User: A lysine on a loop of my target, a bacterial CoA-binding domain-containing protein, meets both a glutamate and a serine of an antibody Fv. What surrounds it?

Target: MLDSKTAIEWIKKHKKVAIVGLSPKDDRPSYHVGQFLMAQGFEVTPIHPAHAEILGRPAKASLAQLAPGEIDWLDLFLNPSRLMDLLPEITRLKPGMVWCQLGVVDEEFNRKVEALGVLLVSDRCPKIEWRS

Starting Fv: VH: EVQLVESGGGLVQPGGSLRLSCVASGFTFSDYQMNWVRQAPGKGLEWLSYISKSGNVKYYADSVKGRFTISRDNAKNSMYLQMNSLRAEDTAVYYCVREVRIYRRGYYSSAFDSWGQGTLVTVSS VL: DIVMTQSPLSLPVTPGEPASISCRSSQSLDEFTPNTIDWYLQKPGQSPQLLIYLVSKQFSGVPDRFSGSGSGTDFTLKISRVEAEDVGVYYCMQDFGLDTFGQGTRLEIK

Predicted starting complex, target first:
Amino acid sequence: MLDSKTAIEWIKKHKKVAIVGLSPKDDRPSYHVGQFLMAQGFEVTPIHPAHAEILGRPAKASLAQLAPGEIDWLDLFLNPSRLMDLLPEITRLKPGMVWCQLGVVDEEFNRKVEALGVLLVSDRCPKIEWRS
Amino acid sequence: EVQLVESGGGLVQPGGSLRLSCVASGFTFSDYQMNWVRQAPGKGLEWLSYISKSGNVKYYADSVKGRFTISRDNAKNSMYLQMNSLRAEDTAVYYCVREVRIYRRGYYSSAFDSWGQGTLVTVSS
Amino acid sequence: DIVMTQSPLSLPVTPGEPASISCRSSQSLDEFTPNTIDWYLQKPGQSPQLLIYLVSKQFSGVPDRFSGSGSGTDFTLKISRVEAEDVGVYYCMQDFGLDTFGQGTRLEIK
């Protein structure tokens, strides 16, 4: 588990992020985080199977529509019970980091992601941690 | 008591325009997302449009995108639907609908917990 | 858009008997959030009213005979004992994508 200060320093150098579960509704945490990261110069790719465009960006239906190297890191807003379903695509994509948002926690998923050599942050928000 | 009262329906020719209004009472209007839903005679419900609490985020069904504009005035507890380039298939009862935010186990969900009585729009030559 | 398909479209029921209405979505609804299926009843001559939200939660004032269940793509509304006041059209709705309703199921007393 990577500490918040190190994680923030890392993402400031790796600006291509896919946000899984980015909501188009402006009162949702994922919308605010997406908006914040875009304002910080991040290239945001929304991942949502039910919306074609979010925050003015074309959305991908799933991680399967991304090529390896296309993104630097994943920001996960999803049902914790679905985290294990992402492991095949994380293995294929080999992102530098997986960041699980507040409440998005699965201990087995965390162990398996770290076992792949992928940096992991869990139960934190990059917008909240930005100034640490 | 939550109340939503629609007005502005009526008879209009194809290609015409109407503006629907919804006046809210019995709750803090600016705390709620709002929606328009319609029902053609003898048909089912069709969601048309969403507007966020602030009015800054809006969504439309493909069937009305580019022709209809949702707006709100929180100081007047009112929501509006500007309908342009009306077609016969737009004939329906139009409902003003309040969306309630439901929080459970770290997730937000929503439901349409309050509906107005509806206002009839008839588009006919 | 996510298509919601209801079955049956017409449901004649003898009073006191159970009723079951199915709703199937064109894609899974639980990937990012818990399933977000609502059920609405439109009684004759009335506006729709919320019955069930979050798949299985009864809205305030809804009788215990109404229950919801399901996950993924398959959802069910059950009425354990149909009463005359239950006559109307039942709609499911999802809010995982842009909101869409099922076609409606007309429940009638035979």
């Amino acid at each position: 588990m990577l500490d918040s200060k190190t994680a923030i320093e890392w993402i400031k150098k790796h600006k291509k992020v896919a946000i899984v579960g980015l909501s188009p509704k402006d009162d949702r945490p994922s919308y605010h985080v997406g908006q914040f990261l875009m304002a910080q110069g991040f290239e945001v790719t929304p991942i949502h199977p039910a919306h074609a465009e979010i925050l003015g960006r074309p959305a991908k239906a799933s991680l399967a529509q991304l090529a390896p190297g296309e993104i630097d890191w994943l920001d996960l807003f999803l049902n914790p019970s679905r985290l294990m379903d992402l492991l095949p695509e994380i293995t294929r994509l080999k992102p530098g980091m997986v960041w699980c948002q507040l409440g998005v926690v699965d201990e087995e998923f965390n162990r398996k992601v770290e076992a792949l050599g992928v940096l992991l942050v869990s139960d934190r928000c990059p917008k909240i941690e930005w100034r640490s | 008591e939550v109340q939503l009262v629609e007005s502005g329906g009526g008879l209009v020719q194809p290609g015409g325009s109407l503006r629907l209004s919804c006046v809210a009472s019995g709750f803090t209007f600016s705390d709620y997302q709002m929606n328009w839903v319609r029902q053609a005679p003898g048909k089912g419900l069709e969601w048309l449009s969403y507007i966020s609490k602030s009015g800054n985020v809006k969504y439309y069904a493909d069937s009305v995108k580019g022709r209809f504009t949702i707006s709100r005035d929180n100081a007047k507890n009112s929501m509006y639907l500007q309908m342009n380039s009306l077609r016969a298939e737009d004939t329906a009862v139009y409902y003003c609908v309040r969306e309630v935010r439901i929080y459970r186990r770290g997730y937000y969900s929503s439901a349409f917990d309050s509906w107005g009585q509806g206002t009839l729009v008839t588009v006919s030559s | 858009d996510i298509v919601m398909t209801q079955s049956p479209l017409s449901l004649p029921v003898t009073p006191g008997e159970p009723a079951s209405i199915s709703c199937r979505s064109s894609q899974s609804l639980d990937e990012f959030t818990p399933n977000t299926i609502d059920w609405y009843l439109q009684k004759p001559g009335q506006s729709p009213q919320l019955l069930i939200y979050l798949v299985s939660k009864q809205f305030s004032g809804v009788p215990d005979r109404f229950s919801g269940s399901g996950s993924g793509t398959d959802f069910t509304l059950k009425i354990s004992r149909v009463e005359a006041e239950d006559v109307g059209v039942y709609y499911c709705m999802q809010d995982f994508g842009l909101d869409t309703f099922g076609q409606g199921t007309r429940l009638e007393i035979k």

Model: That is K25, in a charged loop running from P24 to R28 that VH covers. VL sits over H48 to H51 and L78 to R82. Antibody residues carry a VH or VL prefix, unprefixed residues are the target's, and numbering is sequential along each chain. Nothing here is measured; all structures and outcomes are predicted.

User: The starting Fv is the baseline. VL F96, in CDR-L3, rests against H48, P49 and A50. What's the verdict on VL F96E?

Model: Unfavourable, with weaker predicted binding. The candidate has no reliable placement on the target. A carboxylate probably makes a poor substitute for a ring on this largely nonpolar patch.

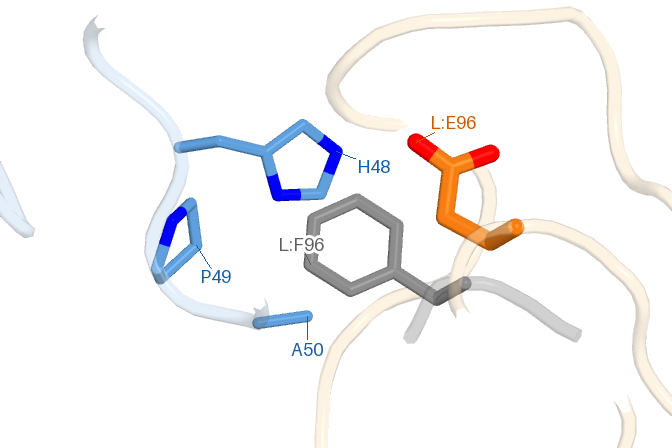
VL F96E beside H48, P49 and A50, with the old side chain gray, the new one orange and target residues blue. In every panel, a dashed line is a polar contact in that particular model; a bond that most other predictions lack is treated as absent in the text.

User: Neighbouring VL G97 only grazes A50 and H51. How does VL G97V stack up against the baseline?

Model: Far behind it in the predictions, with no trustworthy bound structure. Valine may crowd the loop or resist a backbone shape that glycine allows.

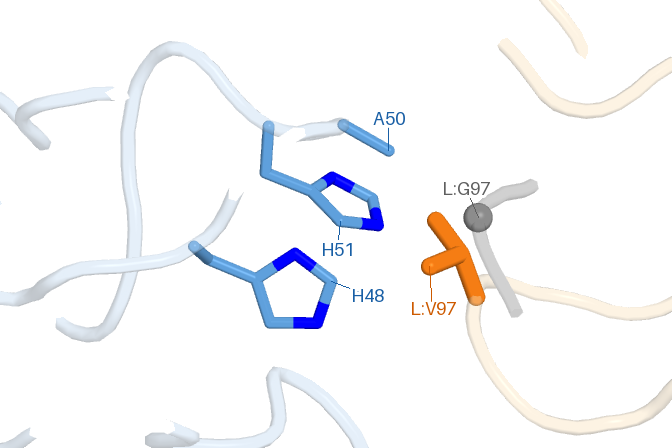
VL G97V with H48, A50 and H51.

User: VH V57, in CDR-H2, lies against D26. Is binding preserved, improved or reduced following VH V57P?

Model: Greatly improved, as modelled, so this becomes the baseline. Proline keeps D26 and also reaches Y31. Elsewhere, VH Q33 settles against D27, VH R101 hydrogen-bonds to the D27 backbone, and VH S110 bonds to R28. Proline's rigid ring may steady CDR-H2 and seat VH better.

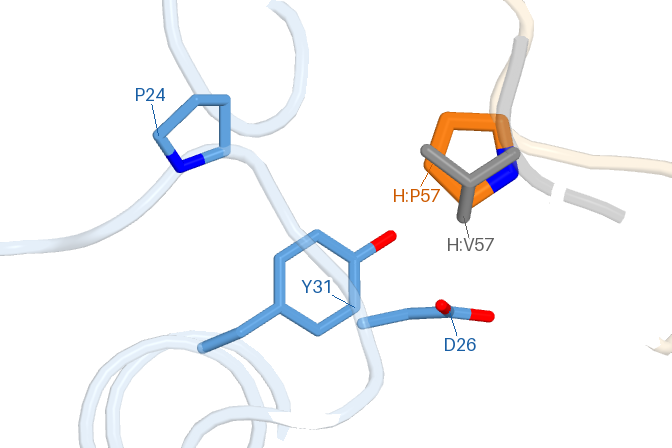
VH V57P with P24, D26 and Y31.

User: VH Y50, in CDR-H2, now just brushes K25 and D26. Is it true, as my colleague thinks, that VH Y50R binds more poorly?

Model: Yes, predicted binding is much weaker, and no dependable arrangement emerges. Arginine may put an unwelcome positive charge beside K25.

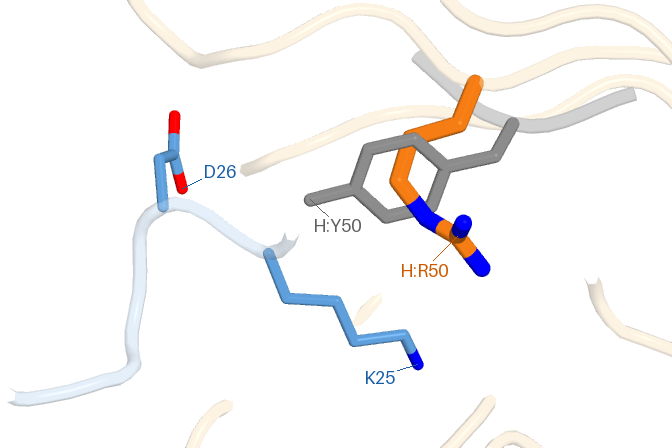
VH Y50R with K25 and D26.

User: VH Y59, in CDR-H2, leans on P24 and hydrogen-bonds to its backbone. VL F96 covers its patch and now has a backbone bond to H51. Sort VH Y59H plus VL F96M: stronger binder, weaker binder or no change?

Model: A much weaker binder, by prediction, without a credible docked position. Both substitutions replace large aromatic side chains and may loosen packing, but their effects can't be separated.

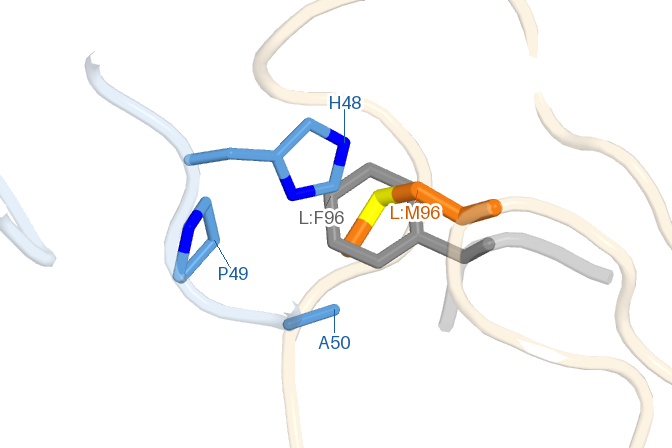
VL F96M with H48, P49 and A50.

User: VH K53, in CDR-H2, has no lasting target contact. VL F32, in CDR-L1, nestles among V20, G21, H48, P49 and L78, bonding backbone to backbone with N79. Is VH K53R plus VL F32L worth synthesizing for tighter binding?

Model: Likely so: computed binding improves, and both join the baseline. Arginine forms a salt bridge with D26, bonds to its backbone and touches D27. Leucine gives up V20 and G21 but keeps the rest. Other contacts rearrange: VH Y108 gains a backbone bond to R28, for example, while VH S52 loses its bond to D26. Arginine may suit the acidic pair, or leucine may fit more easily; neither is tested alone.

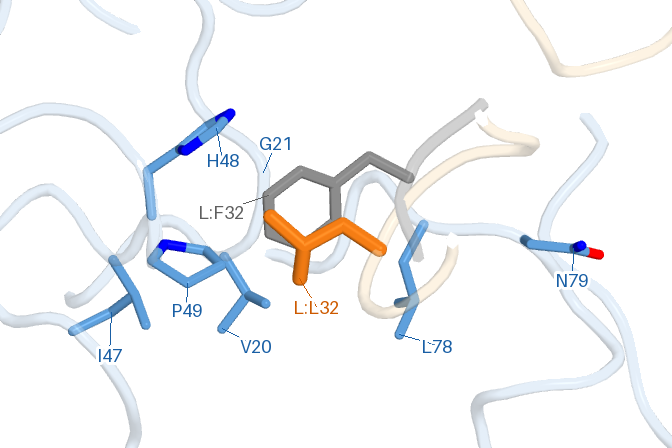
VL F32L with V20, G21, H48, P49, L78 and N79.

User: VL T33, in CDR-L1, hardly reaches N79. What's the verdict on VL T33F?

Model: Neutral. Predicted binding is about unchanged, so the baseline stays. The ring contacts G21, F77 and L78, and the contacts don't explain why that brings no benefit.

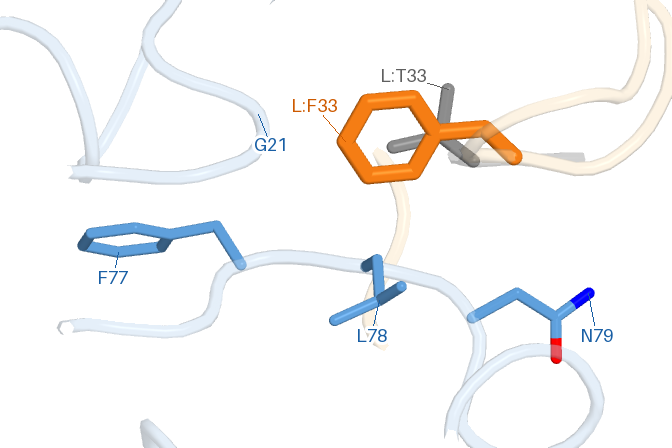
VL T33F with G21, F77, L78 and N79.

User: VH S54, in CDR-H2, skims D26, while VL L32 sits against H48, P49 and L78. How does VH S54P plus VL L32E compare with the baseline?

Model: Far behind it in modelled binding, with no convincing complex. Burying glutamate in leucine's pocket is probably costly, though proline could also distort CDR-H2.

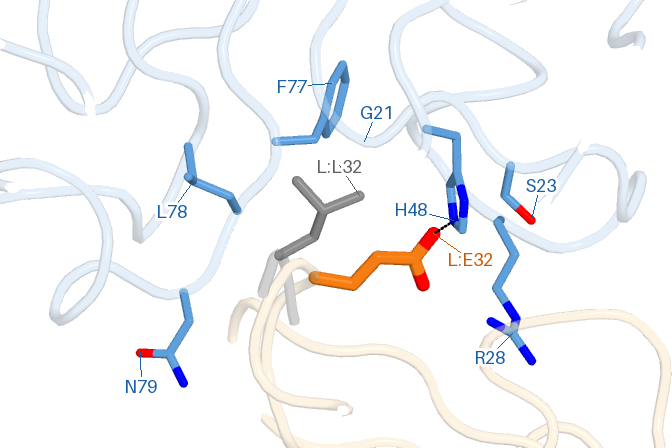
VL L32E with G21, H48, F77, L78 and N79.

User: VL F96 still covers H48, P49 and A50. Does VL F96S preserve, improve or reduce binding?

Model: It sharply reduces predicted binding and leaves the placement uncertain. Since uncharged serine suffers as well as glutamate, the missing hydrophobic ring is the likely common cause.

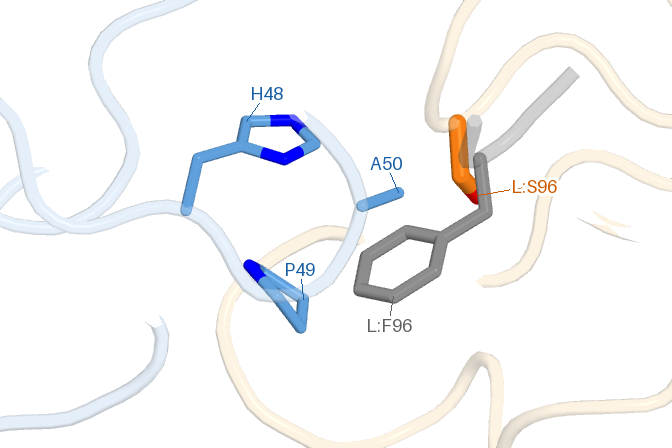
VL F96S with H48, P49 and A50.

User: VL D30, in CDR-L1, hydrogen-bonds through its backbone to R82. My colleague expects VL D30N to bind more poorly. Is that so?

Model: No, computed binding is comparable, and the baseline stands. Asparagine keeps the backbone bond, which probably explains the tolerance. The salt bridge from VH R53 to D26 disappears without evident cost.

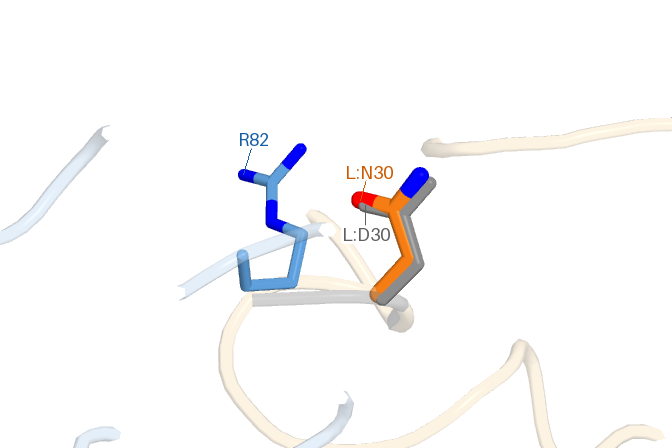
VL D30N with R82.

User: In the present baseline, VH Y50 presses on K25. Which bin takes VH Y50L: stronger, weaker or no change?

Model: No appreciable change is predicted, so tyrosine stays. Leucine also lies against K25. Taken with the arginine candidate, this suggests that an uncharged surface beside the lysine matters more than an aromatic ring.

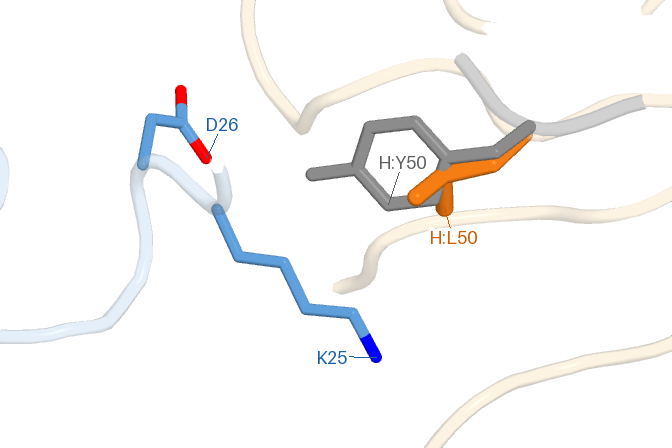
VH Y50L with K25 and D26.

User: VH Y59 still holds P24 by packing and a hydrogen bond. Is VH Y59S worth making if I want tighter binding?

Model: No, it is expected to bind far worse. Serine makes no consistent target contact. Also gone are the VH Q33 bond to D27, VH Y50's contact with K25 and the VH R53 salt bridge. Bulk against P24 may help position VH along the whole loop.

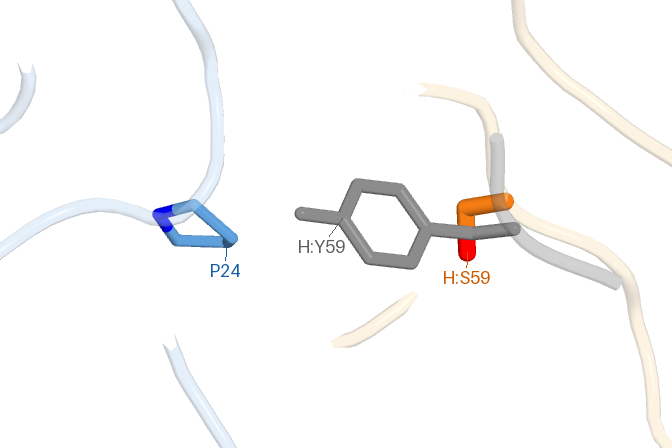
VH Y59S with P24.

User: VL P34, in CDR-L1, rests on N79. What's the verdict on VL P34G?

Model: Neutral in the predictions, and it isn't carried forward. Glycine scarcely meets N79 and VL L32 loses H48, while VH S52 engages D26 and VH R101 touches R28. These shifts may offset one another.

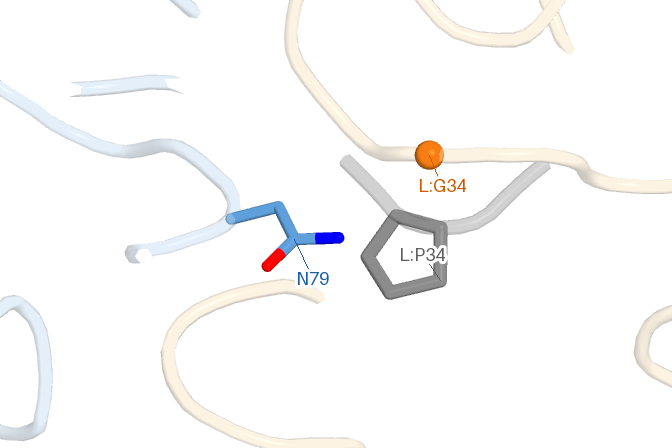
VL P34G with N79.

User: VH S54 only skims D26, whereas VL F96 spans H48, P49 and A50 and bonds to H51. How does VH S54K plus VL F96H stack up?

Model: Far behind the baseline, as computed. Lysine finds no stable partner, and histidine keeps A50 and the backbone bond to H51 but loses H48 and P49. VL L32 trades H48 for V20, VH R53 loses its salt bridge, and VL D95 gains one with K25. Poorer coverage of the patch would fit the other VL F96 candidates, though lysine may share the blame.

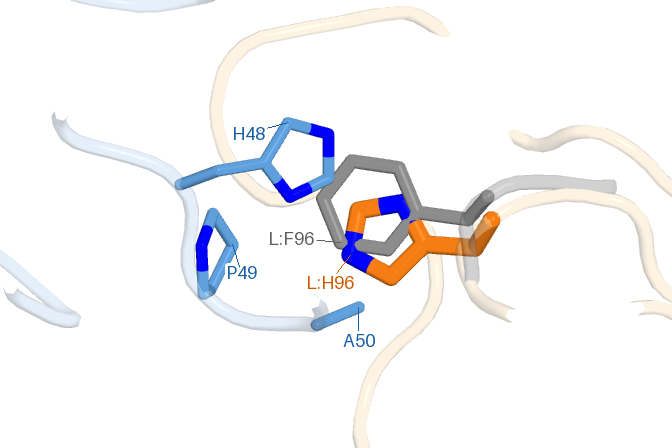
VL F96H with H48, P49 and A50.

User: VL L32 contacts H48, P49 and L78, with its backbone bonded to N79. Is binding preserved, improved or reduced after VL L32G?

Model: Greatly reduced, by prediction, with no well-defined binding mode. Glycine probably empties the pocket and loosens the backbone that pairs with N79.

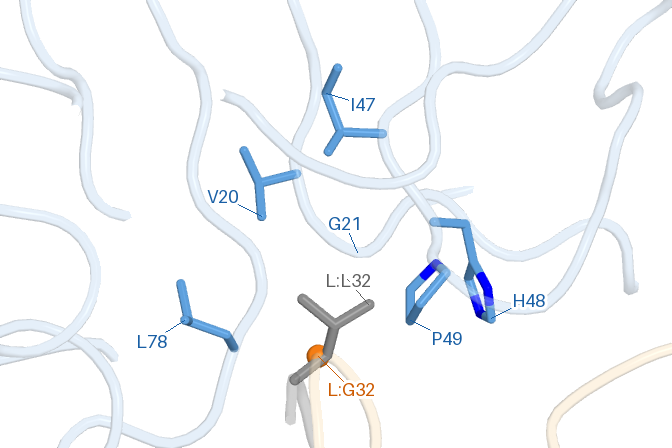
VL L32G with V20, G21, I47, H48, P49 and L78.

User: VH Y59I removes the ring and hydroxyl that engage P24. My colleague thinks it binds more poorly. Do you agree?

Model: No, modelled binding is comparable, and the baseline is kept. Isoleucine lies against P24 without the hydrogen bond. VH Y50 gains a bond to D26, while VH R53 loses its contacts with D26 and D27. Set beside serine, this suggests that packing on P24 matters more than the hydroxyl.

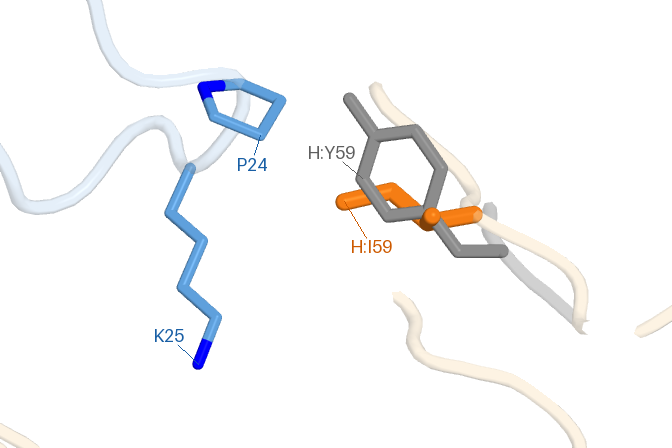
VH Y59I with P24 and K25.

User: Which design is best overall?

Model: The one carrying VH V57P, VH K53R and VL F32L. It is predicted to bind far better than the start, with moderate confidence in its interface.

Final Fv: VH: EVQLVESGGGLVQPGGSLRLSCVASGFTFSDYQMNWVRQAPGKGLEWLSYISRSGNPKYYADSVKGRFTISRDNAKNSMYLQMNSLRAEDTAVYYCVREVRIYRRGYYSSAFDSWGQGTLVTVSS VL: DIVMTQSPLSLPVTPGEPASISCRSSQSLDELTPNTIDWYLQKPGQSPQLLIYLVSKQFSGVPDRFSGSGSGTDFTLKISRVEAEDVGVYYCMQDFGLDTFGQGTRLEIK

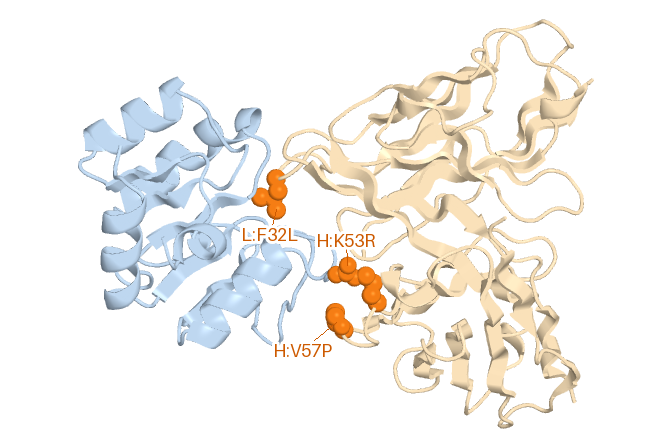
The final complex, with the target pale blue, the Fv pale orange and the side chains from VH V57P, VH K53R and VL F32L as orange spheres.

User: What does this target want from a binder?

Model: The predictions favour hydrophobic side chains around H48 and P49: phenylalanine at VL 96, and leucine or phenylalanine at VL 32, whose backbone pairs with N79. Along the charged loop they favour proline at VH 57, the only gain traced to a single substitution, a bulky tyrosine or isoleucine at VH 59 against P24, and tyrosine or leucine at VH 50 beside K25.

Polar partners complete the modelled interface, with VH E99 and VH S110 on K25, and VH Q33 and VH R101 on D27, though no candidate varies them. Arginine at VH 53 complements D26, but its salt bridge appears dispensable. VL 30, VL 33 and VL 34 tolerate the substitutions tried without benefiting.

The predictions argue against small or polar side chains at VL 96, emptying or probably charging VL 32, shrinking VH 59 to serine, placing arginine at VH 50, and replacing the glycine at VL 97 with a branched residue such as valine.